# Side-chain changes in a minibinder against an archaeal YhbY protein

An aspartate near the end of a helix, with a serine beside it and an asparagine in the loop beyond, marks one edge of the surface examined here. The target is an archaeal RNA-binding protein of the YhbY family, possibly a single domain of it, and the binder is a 91-residue miniprotein.

Target sequence: MPKKPAPAPLSHHQLEPALRIGKAGITEETIKKLTHILKKNKTVKVKFLASAIQDNKKQLAEQLADSTNTKIVHRVGFVVVLARKS

Starting design: SNMSPEERREKLRRTRIKLIILLYKHKERLKGKHRKEIERLLGMVRKAKNARDLYKVARELRRFLRKAGFLSPDDARALEEIMRAFRELMQ

Predicted complex (target, then binder):
Amino acid sequence: MPKKPAPAPLSHHQLEPALRIGKAGITEETIKKLTHILKKNKTVKVKFLASAIQDNKKQLAEQLADSTNTKIVHRVGFVVVLARKS
Amino acid sequence: SNMSPEERREKLRRTRIKLIILLYKHKERLKGKHRKEIERLLGMVRKAKNARDLYKVARELRRFLRKAGFLSPDDARALEEIMRAFRELMQ
Repeated sequence: MPKKPAPAPLSHHQLEPALRIGKAGITEETIKKLTHILKKNKTVKVKFLASAIQDNKKQLAEQLADSTNTKIVHRVGFVVVLARKS
Repeated sequence: SNMSPEERREKLRRTRIKLIILLYKHKERLKGKHRKEIERLLGMVRKAKNARDLYKVARELRRFLRKAGFLSPDDARALEEIMRAFRELMQ
């Protein structure tokens, strides 16, 4: 049975993206911040700013998921929701 | 010898991240069969369960880059640091 991706339950961090990724791209600092947020939340919403995207939104999302050891549960436009691999 | 379990988990996490960043650097840079080899190594990272598994990936990456002629001095230094860190975590 196919599973729809679902948005994470909303919290004050999930009403807005918890983190935005811009021109600097995915850095160790970015990953450290996301890892810290994921200790406290099952999911996290991340937005890629247009300045971060060159040709490969899917690849950037995959790198981010790999770096945080998470899975992508929702990806639309410039928004990615990552969830802990419970 | 006196690293707490929490410090060990954080070191493992940080070192794994450094390896992934290096793998994606080369994935973007390389094409064809060379890119496919990087993708294979990324698959091994995703399946890795411990520092020993990750050490093997870093060692294979270094060997691959060296044989293929893509191992810069900066990459060699980064991989040496990564491999040392994983080795310390292996006991």

All structures and outcomes below are computational predictions, and none has been tested at the bench. Each mutant makes one change to the best design so far, called the template, and is compared with it.

## 1. Mutant I21F

I21F replaces Ile21, in the binder's first helix, with phenylalanine. The isoleucine has no assignable contacts, since the starting design cannot be placed reliably on the target. With this change, the template is predicted to be far outperformed as a binder, and I21F is carried forward. Phe21 rests against the target's Ile26 and Gln63. Its broad, flat ring probably reaches nonpolar surface that the shorter, branched isoleucine cannot cover.

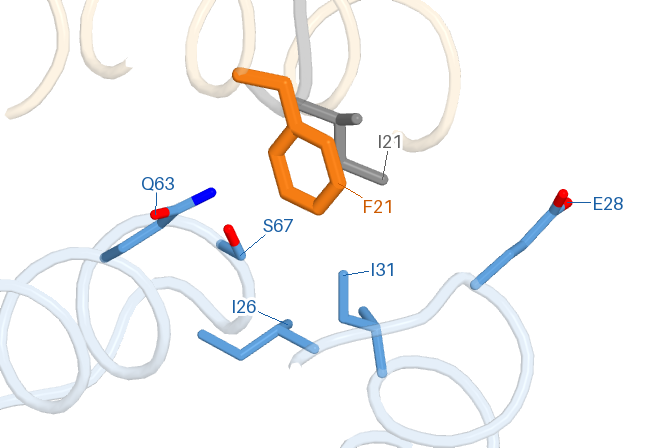
I21F near target Ile26, Ile31 and Gln63, with the old side chain in gray, the new one in orange and target residues in blue. Only one of the repeated predictions is pictured each time, with dashes for its possible hydrogen bonds; the text follows the consensus of the predictions, so the two can differ.

## 2. Mutant Y24F

Y24F removes the hydroxyl from binder Tyr24, which lies along the target's Gln59, Glu62, Gln63 and Asp66 and hydrogen-bonds to Asp66. Against the template, the change is predicted to leave a much poorer binder, and tyrosine stays. The pose shifts: Phe24 meets Glu28, Lys32 and Thr35 on another target helix, and binder Arg16 leaves target Asn69. The hydroxyl appears to fix the ring's position on an otherwise polar surface.

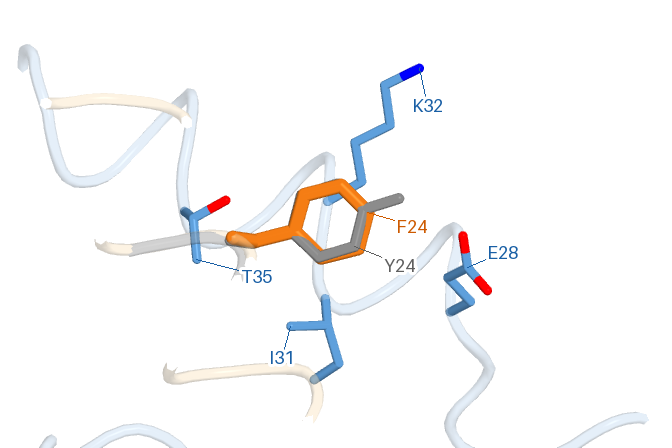
Y24F with target Glu28, Ile31, Lys32 and Thr35, the old binder superimposed on the new pose.

## 3. Mutant R14E

R14E reverses the charge of binder Arg14, which forms a salt bridge with target Glu28. Introducing it increases the predicted affinity, and the mutant becomes the template. Glu14 makes no lasting contact with the target, but binder Phe21 gains contact with target Thr27 and Glu28, and binder Ile20 with target Ser67. The salt bridge may have held the helix in a position less suited to packing, so that giving it up lets other residues settle.

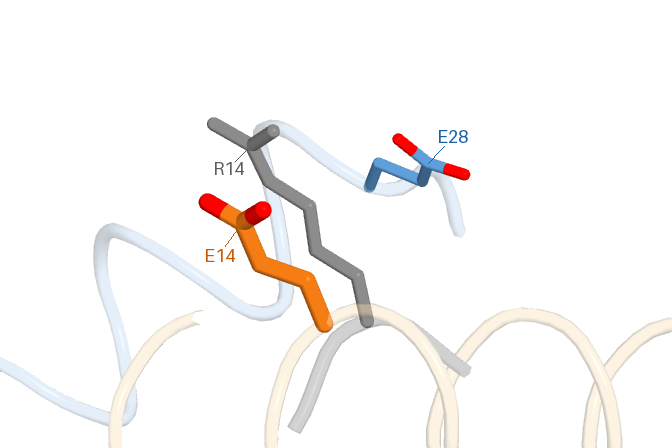
R14E beside target Glu28.

## 4. Mutant I20N

I20N puts a polar amide in place of binder Ile20, which lies against the target's Asp66 and Ser67. If it is made, the template is expected to remain by far the better binder, so the change is dropped. The mutant has no reliable placement on the target. Although the neighbouring target residues are polar, isoleucine probably fits against their carbon atoms and backbone in a way asparagine cannot.

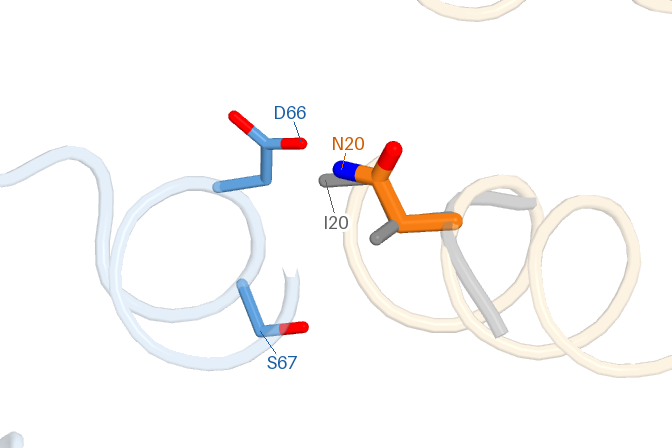
I20N with target Asp66 and Ser67.

## 5. Mutant I20V

I20V shortens the same isoleucine, in contact with target Asp66 and Ser67, by one carbon. The change is predicted to leave a far poorer binder, and Ile20 is retained. Val20 still touches both target residues, so the contacts do not explain the loss. Nonpolar character alone is evidently insufficient, and the exact volume may matter.

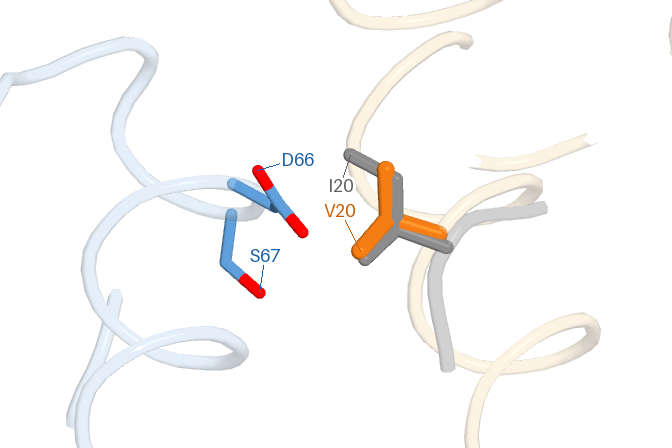
I20V with target Asp66 and Ser67.

## 6. Mutant R16K

R16K exchanges one positive side chain for another at binder Arg16, which hydrogen-bonds to the backbone of target Asp66 and leans on Asn69. Introducing it lowers the computed affinity, and the template stands. Lys16 only grazes Asn69, the backbone bond is gone, and binder Ile20 loses target Ser67. Arginine's long reach and flat guanidinium group probably suit the exposed backbone at this helix end better than a single amine does.

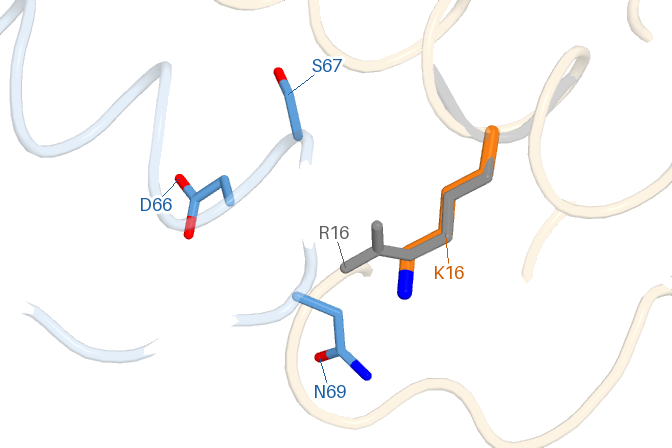
R16K with target Asp66, Ser67 and Asn69.

## 7. Mutant F21Q

F21Q substitutes glutamine for binder Phe21, which in this template covers the target's Ile26, Thr27, Glu28 and Ile31. The template is predicted to be the better binder and is kept. Gln21 merely brushes target Ile26 and Gln63. Binder Arg13, Ile20 and Lys27 lose their packing on target Thr35, Ser67 and Gln59, respectively, and binder Glu14 comes close to the like charge of target Glu28. A flexible amide seems a poor cover for the two isoleucines, with effects that spread along the binder helix.

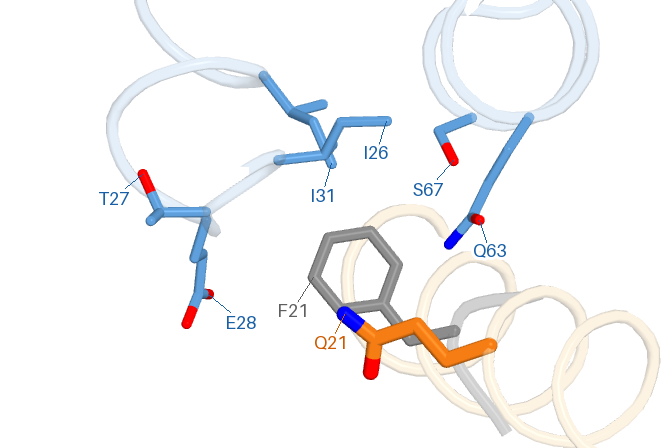
F21Q with target Ile26, Thr27, Glu28, Ile31 and Gln63.

## 8. Mutant E28D

E28D shortens the binder's own Glu28, which makes only glancing contact with the target's Asn56 and Gln59. The change is predicted to leave binding about the same, and it is not adopted. Asp28 still skims Gln59, while binder Ile20 loses target Ser67. The position probably lies too far toward the rim for the length of its acid to matter.

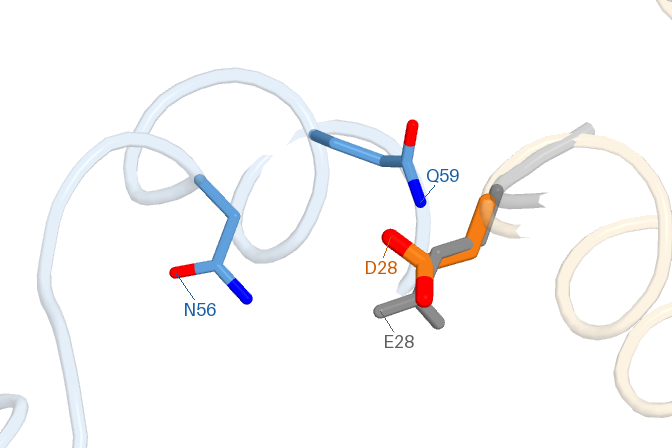
Binder E28D with target Asn56 and Gln59.

## 9. Mutant I20R

I20R places a long, positive side chain where binder Ile20 meets target Asp66 and Ser67. Introducing it sharply decreases the predicted affinity, and the template is unchanged. No dependable pose emerges, despite the nearby aspartate as a possible charge partner. Together with the asparagine and valine mutants, this suggests a close-fitting space that suits both the size and the nonpolar surface of isoleucine.

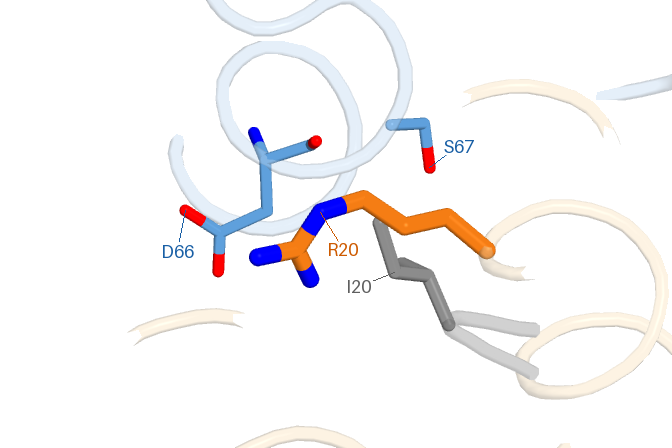
I20R with target Asp66 and Ser67.

## 10. Mutant K27Y

K27Y brings an aromatic ring to binder position 27, where lysine lies against target Gln59 and forms a salt bridge with Glu62. Of the two designs, the template is expected to bind better, so lysine remains. Tyr27 keeps the Gln59 contact but cannot supply the salt bridge, and binder Ile20 again loses target Ser67. The missing charge pair is the likeliest cause, since the ring finds no new partner in return.

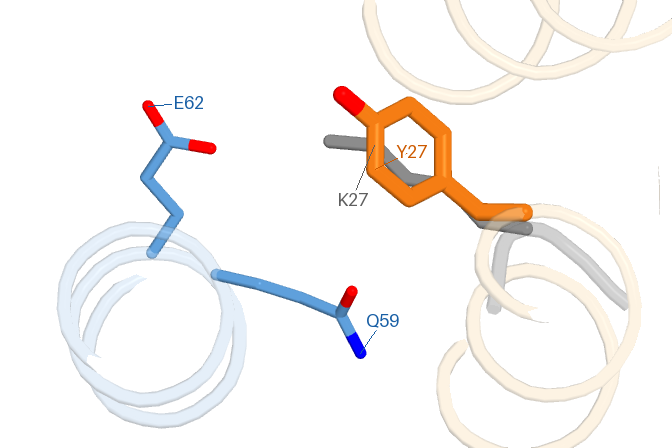
K27Y with target Gln59 and Glu62.

## 11. Mutant F21H

F21H gives binder position 21 a smaller, polar ring in place of the phenylalanine that covers target Ile26, Thr27, Glu28 and Ile31. Against the template, it is predicted to leave a poorer binder and is set aside. His21 only grazes target Gln63. Binder Glu10 gains a salt bridge with target Lys32, and binder Tyr24 a hydrogen bond involving backbone with target Gln59. However, binder Arg13, Arg16 and Ile20 lose their packing on target Thr35, Asn69 and Ser67, and binder Glu14 approaches target Glu28. The added polar bonds apparently do not repay the loss of a large hydrophobic ring.

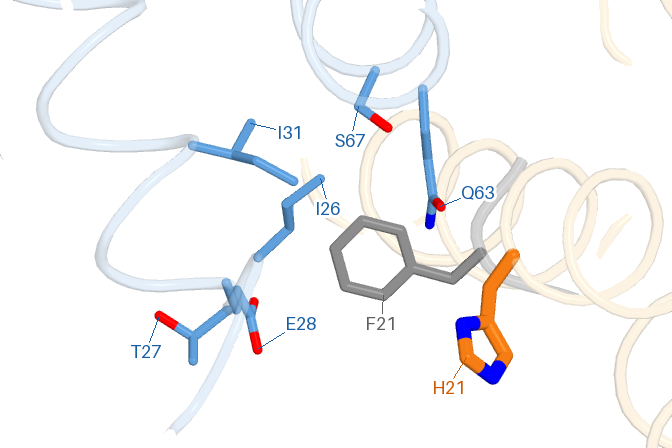
F21H with target Ile26, Thr27, Glu28, Ile31 and Gln63.

## 12. Mutant R16Q

R16Q neutralises and shortens binder Arg16, the partner of the target's Asp66 backbone and Asn69. Introducing it greatly reduces the modelled affinity, and arginine is kept. The mutant cannot be positioned with any confidence. Since lysine costs less than glutamine, length and positive charge probably provide part of the benefit, and the guanidinium's hydrogen bonding the rest.

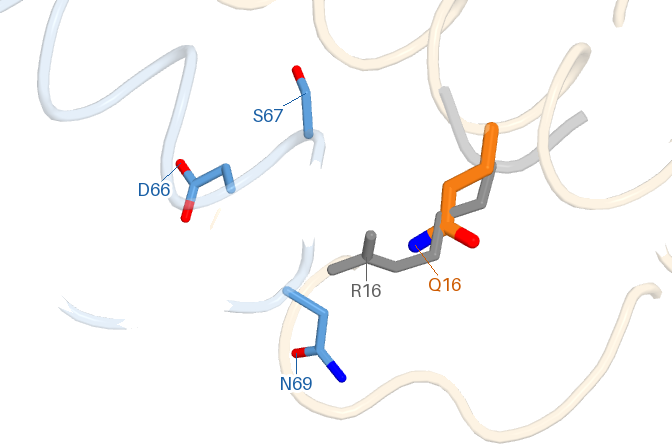
R16Q with target Asp66, Ser67 and Asn69.

## 13. Mutant F21V

F21V puts a small, branched hydrocarbon in place of binder Phe21, whose ring spans target Ile26, Thr27, Glu28 and Ile31. If it is made, the template is predicted to be much the better binder, and phenylalanine stays. Val21 makes only faint contact with target Gln63, while binder Ile20 and Lys27 lose their packing on target Ser67 and Gln59. Valine fares worse than glutamine or histidine, which, with the original isoleucine, suggests that reach matters here as well as hydrophobicity.

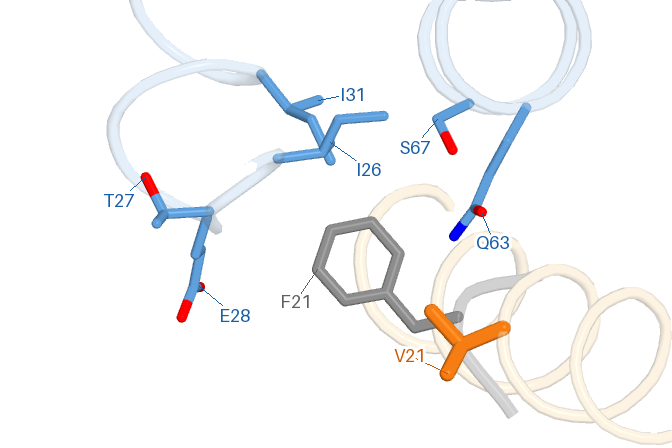
F21V with target Ile26, Thr27, Glu28, Ile31 and Gln63.

## 14. Mutant Y24R

Y24R replaces binder Tyr24, which rests on target Gln59, Glu62, Gln63 and Asp66 and hydrogen-bonds to both Asp66 and the backbone of Glu62. The change is predicted to leave a far poorer binder and is discarded. No reliable pose is found, even though arginine complements the local acids in charge. Read alongside Y24F, this implies that the site needs a rigid ring and a precisely placed hydroxyl together.

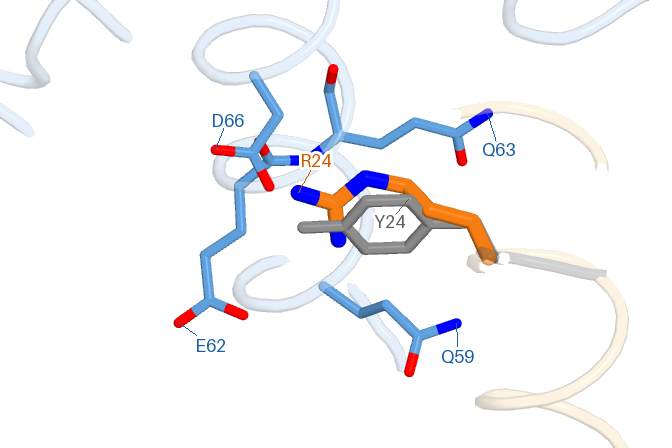
Y24R with target Gln59, Glu62, Gln63 and Asp66, the mutant superimposed on the template's pose.

## 15. Mutant R13S

R13S truncates binder Arg13, which lies against target Thr35 and hydrogen-bonds to it. Introducing serine decreases the predicted affinity, so the template is retained. Ser13 has no persistent contact with the target, and binder Ile20 loses target Ser67. Serine can form hydrogen bonds, but is probably too short to reach Thr35.

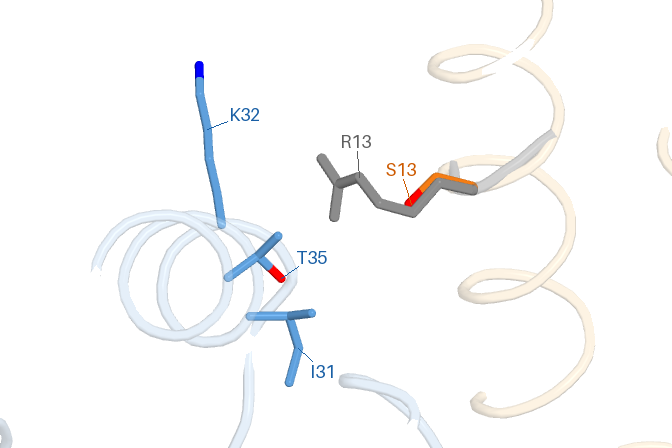
R13S with target Ile31, Lys32 and Thr35.

## 16. Mutant I17V

I17V removes one carbon from binder Ile17, which sits against target Ile31. With this change, the template is predicted to be outperformed, and I17V is carried forward. Val17 keeps the Ile31 contact, and binder Ile20 loses target Ser67, so the contacts offer no clear reason for the gain. The smaller side chain may simply fit more easily. The Ser67 contact, lost in better, equal and poorer mutants alike, is evidently a weak guide to the outcome.

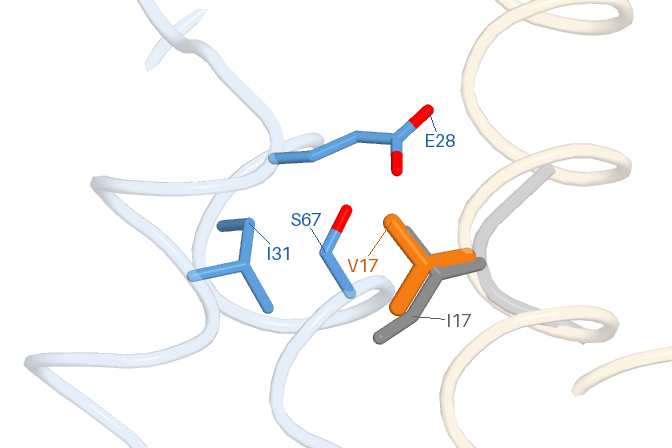
I17V with target Glu28, Ile31 and Ser67.

## The resulting design and the preferences of the target

The best design combines I21F, R14E and I17V. It is predicted to bind far better than the starting design, and its interface is modelled with confidence.

Final design: SNMSPEERREKLRETRVKLIFLLYKHKERLKGKHRKEIERLLGMVRKAKNARDLYKVARELRRFLRKAGFLSPDDARALEEIMRAFRELMQ

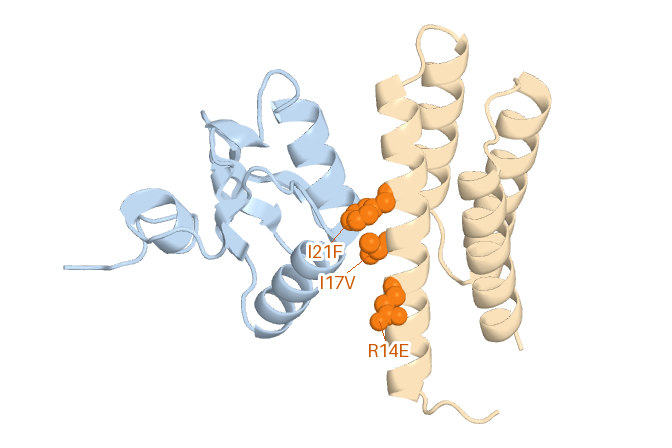
The final complex, with the target in pale blue, the binder in pale orange and side chains that differ from the start as orange spheres.

The predictions favor a binder helix that meets two target helices and their adjoining loops. On one side, binder position 21 needs a large hydrophobic ring over target Ile26, Thr27, Glu28 and Ile31, with valine preferred to isoleucine at position 17. On the other, binder position 24 needs tyrosine to hydrogen-bond to target Asp66 and the Glu62 backbone, and position 20 needs isoleucine against Asp66.

Long, positive binder side chains are favored around this centre: Arg16 at the target's Asp66 backbone and Asn69, Arg13 at Thr35, and Lys27 at Glu62. Binder Lys18 and, from the second helix, Arg46 also form salt bridges with target Glu28 and Asp66, respectively, though neither is varied here. Binder position 28 accepts either acid.

The predictions disfavor short or polar residues at binder position 21, shorter side chains at 13, 16 and 20, and loss of the Tyr24 hydroxyl. They also argue against choosing by charge alone on this acidic surface: arginine is strongly disfavored at binder positions 20 and 24, and at position 14 it is outperformed by a glutamate that makes no steady contact.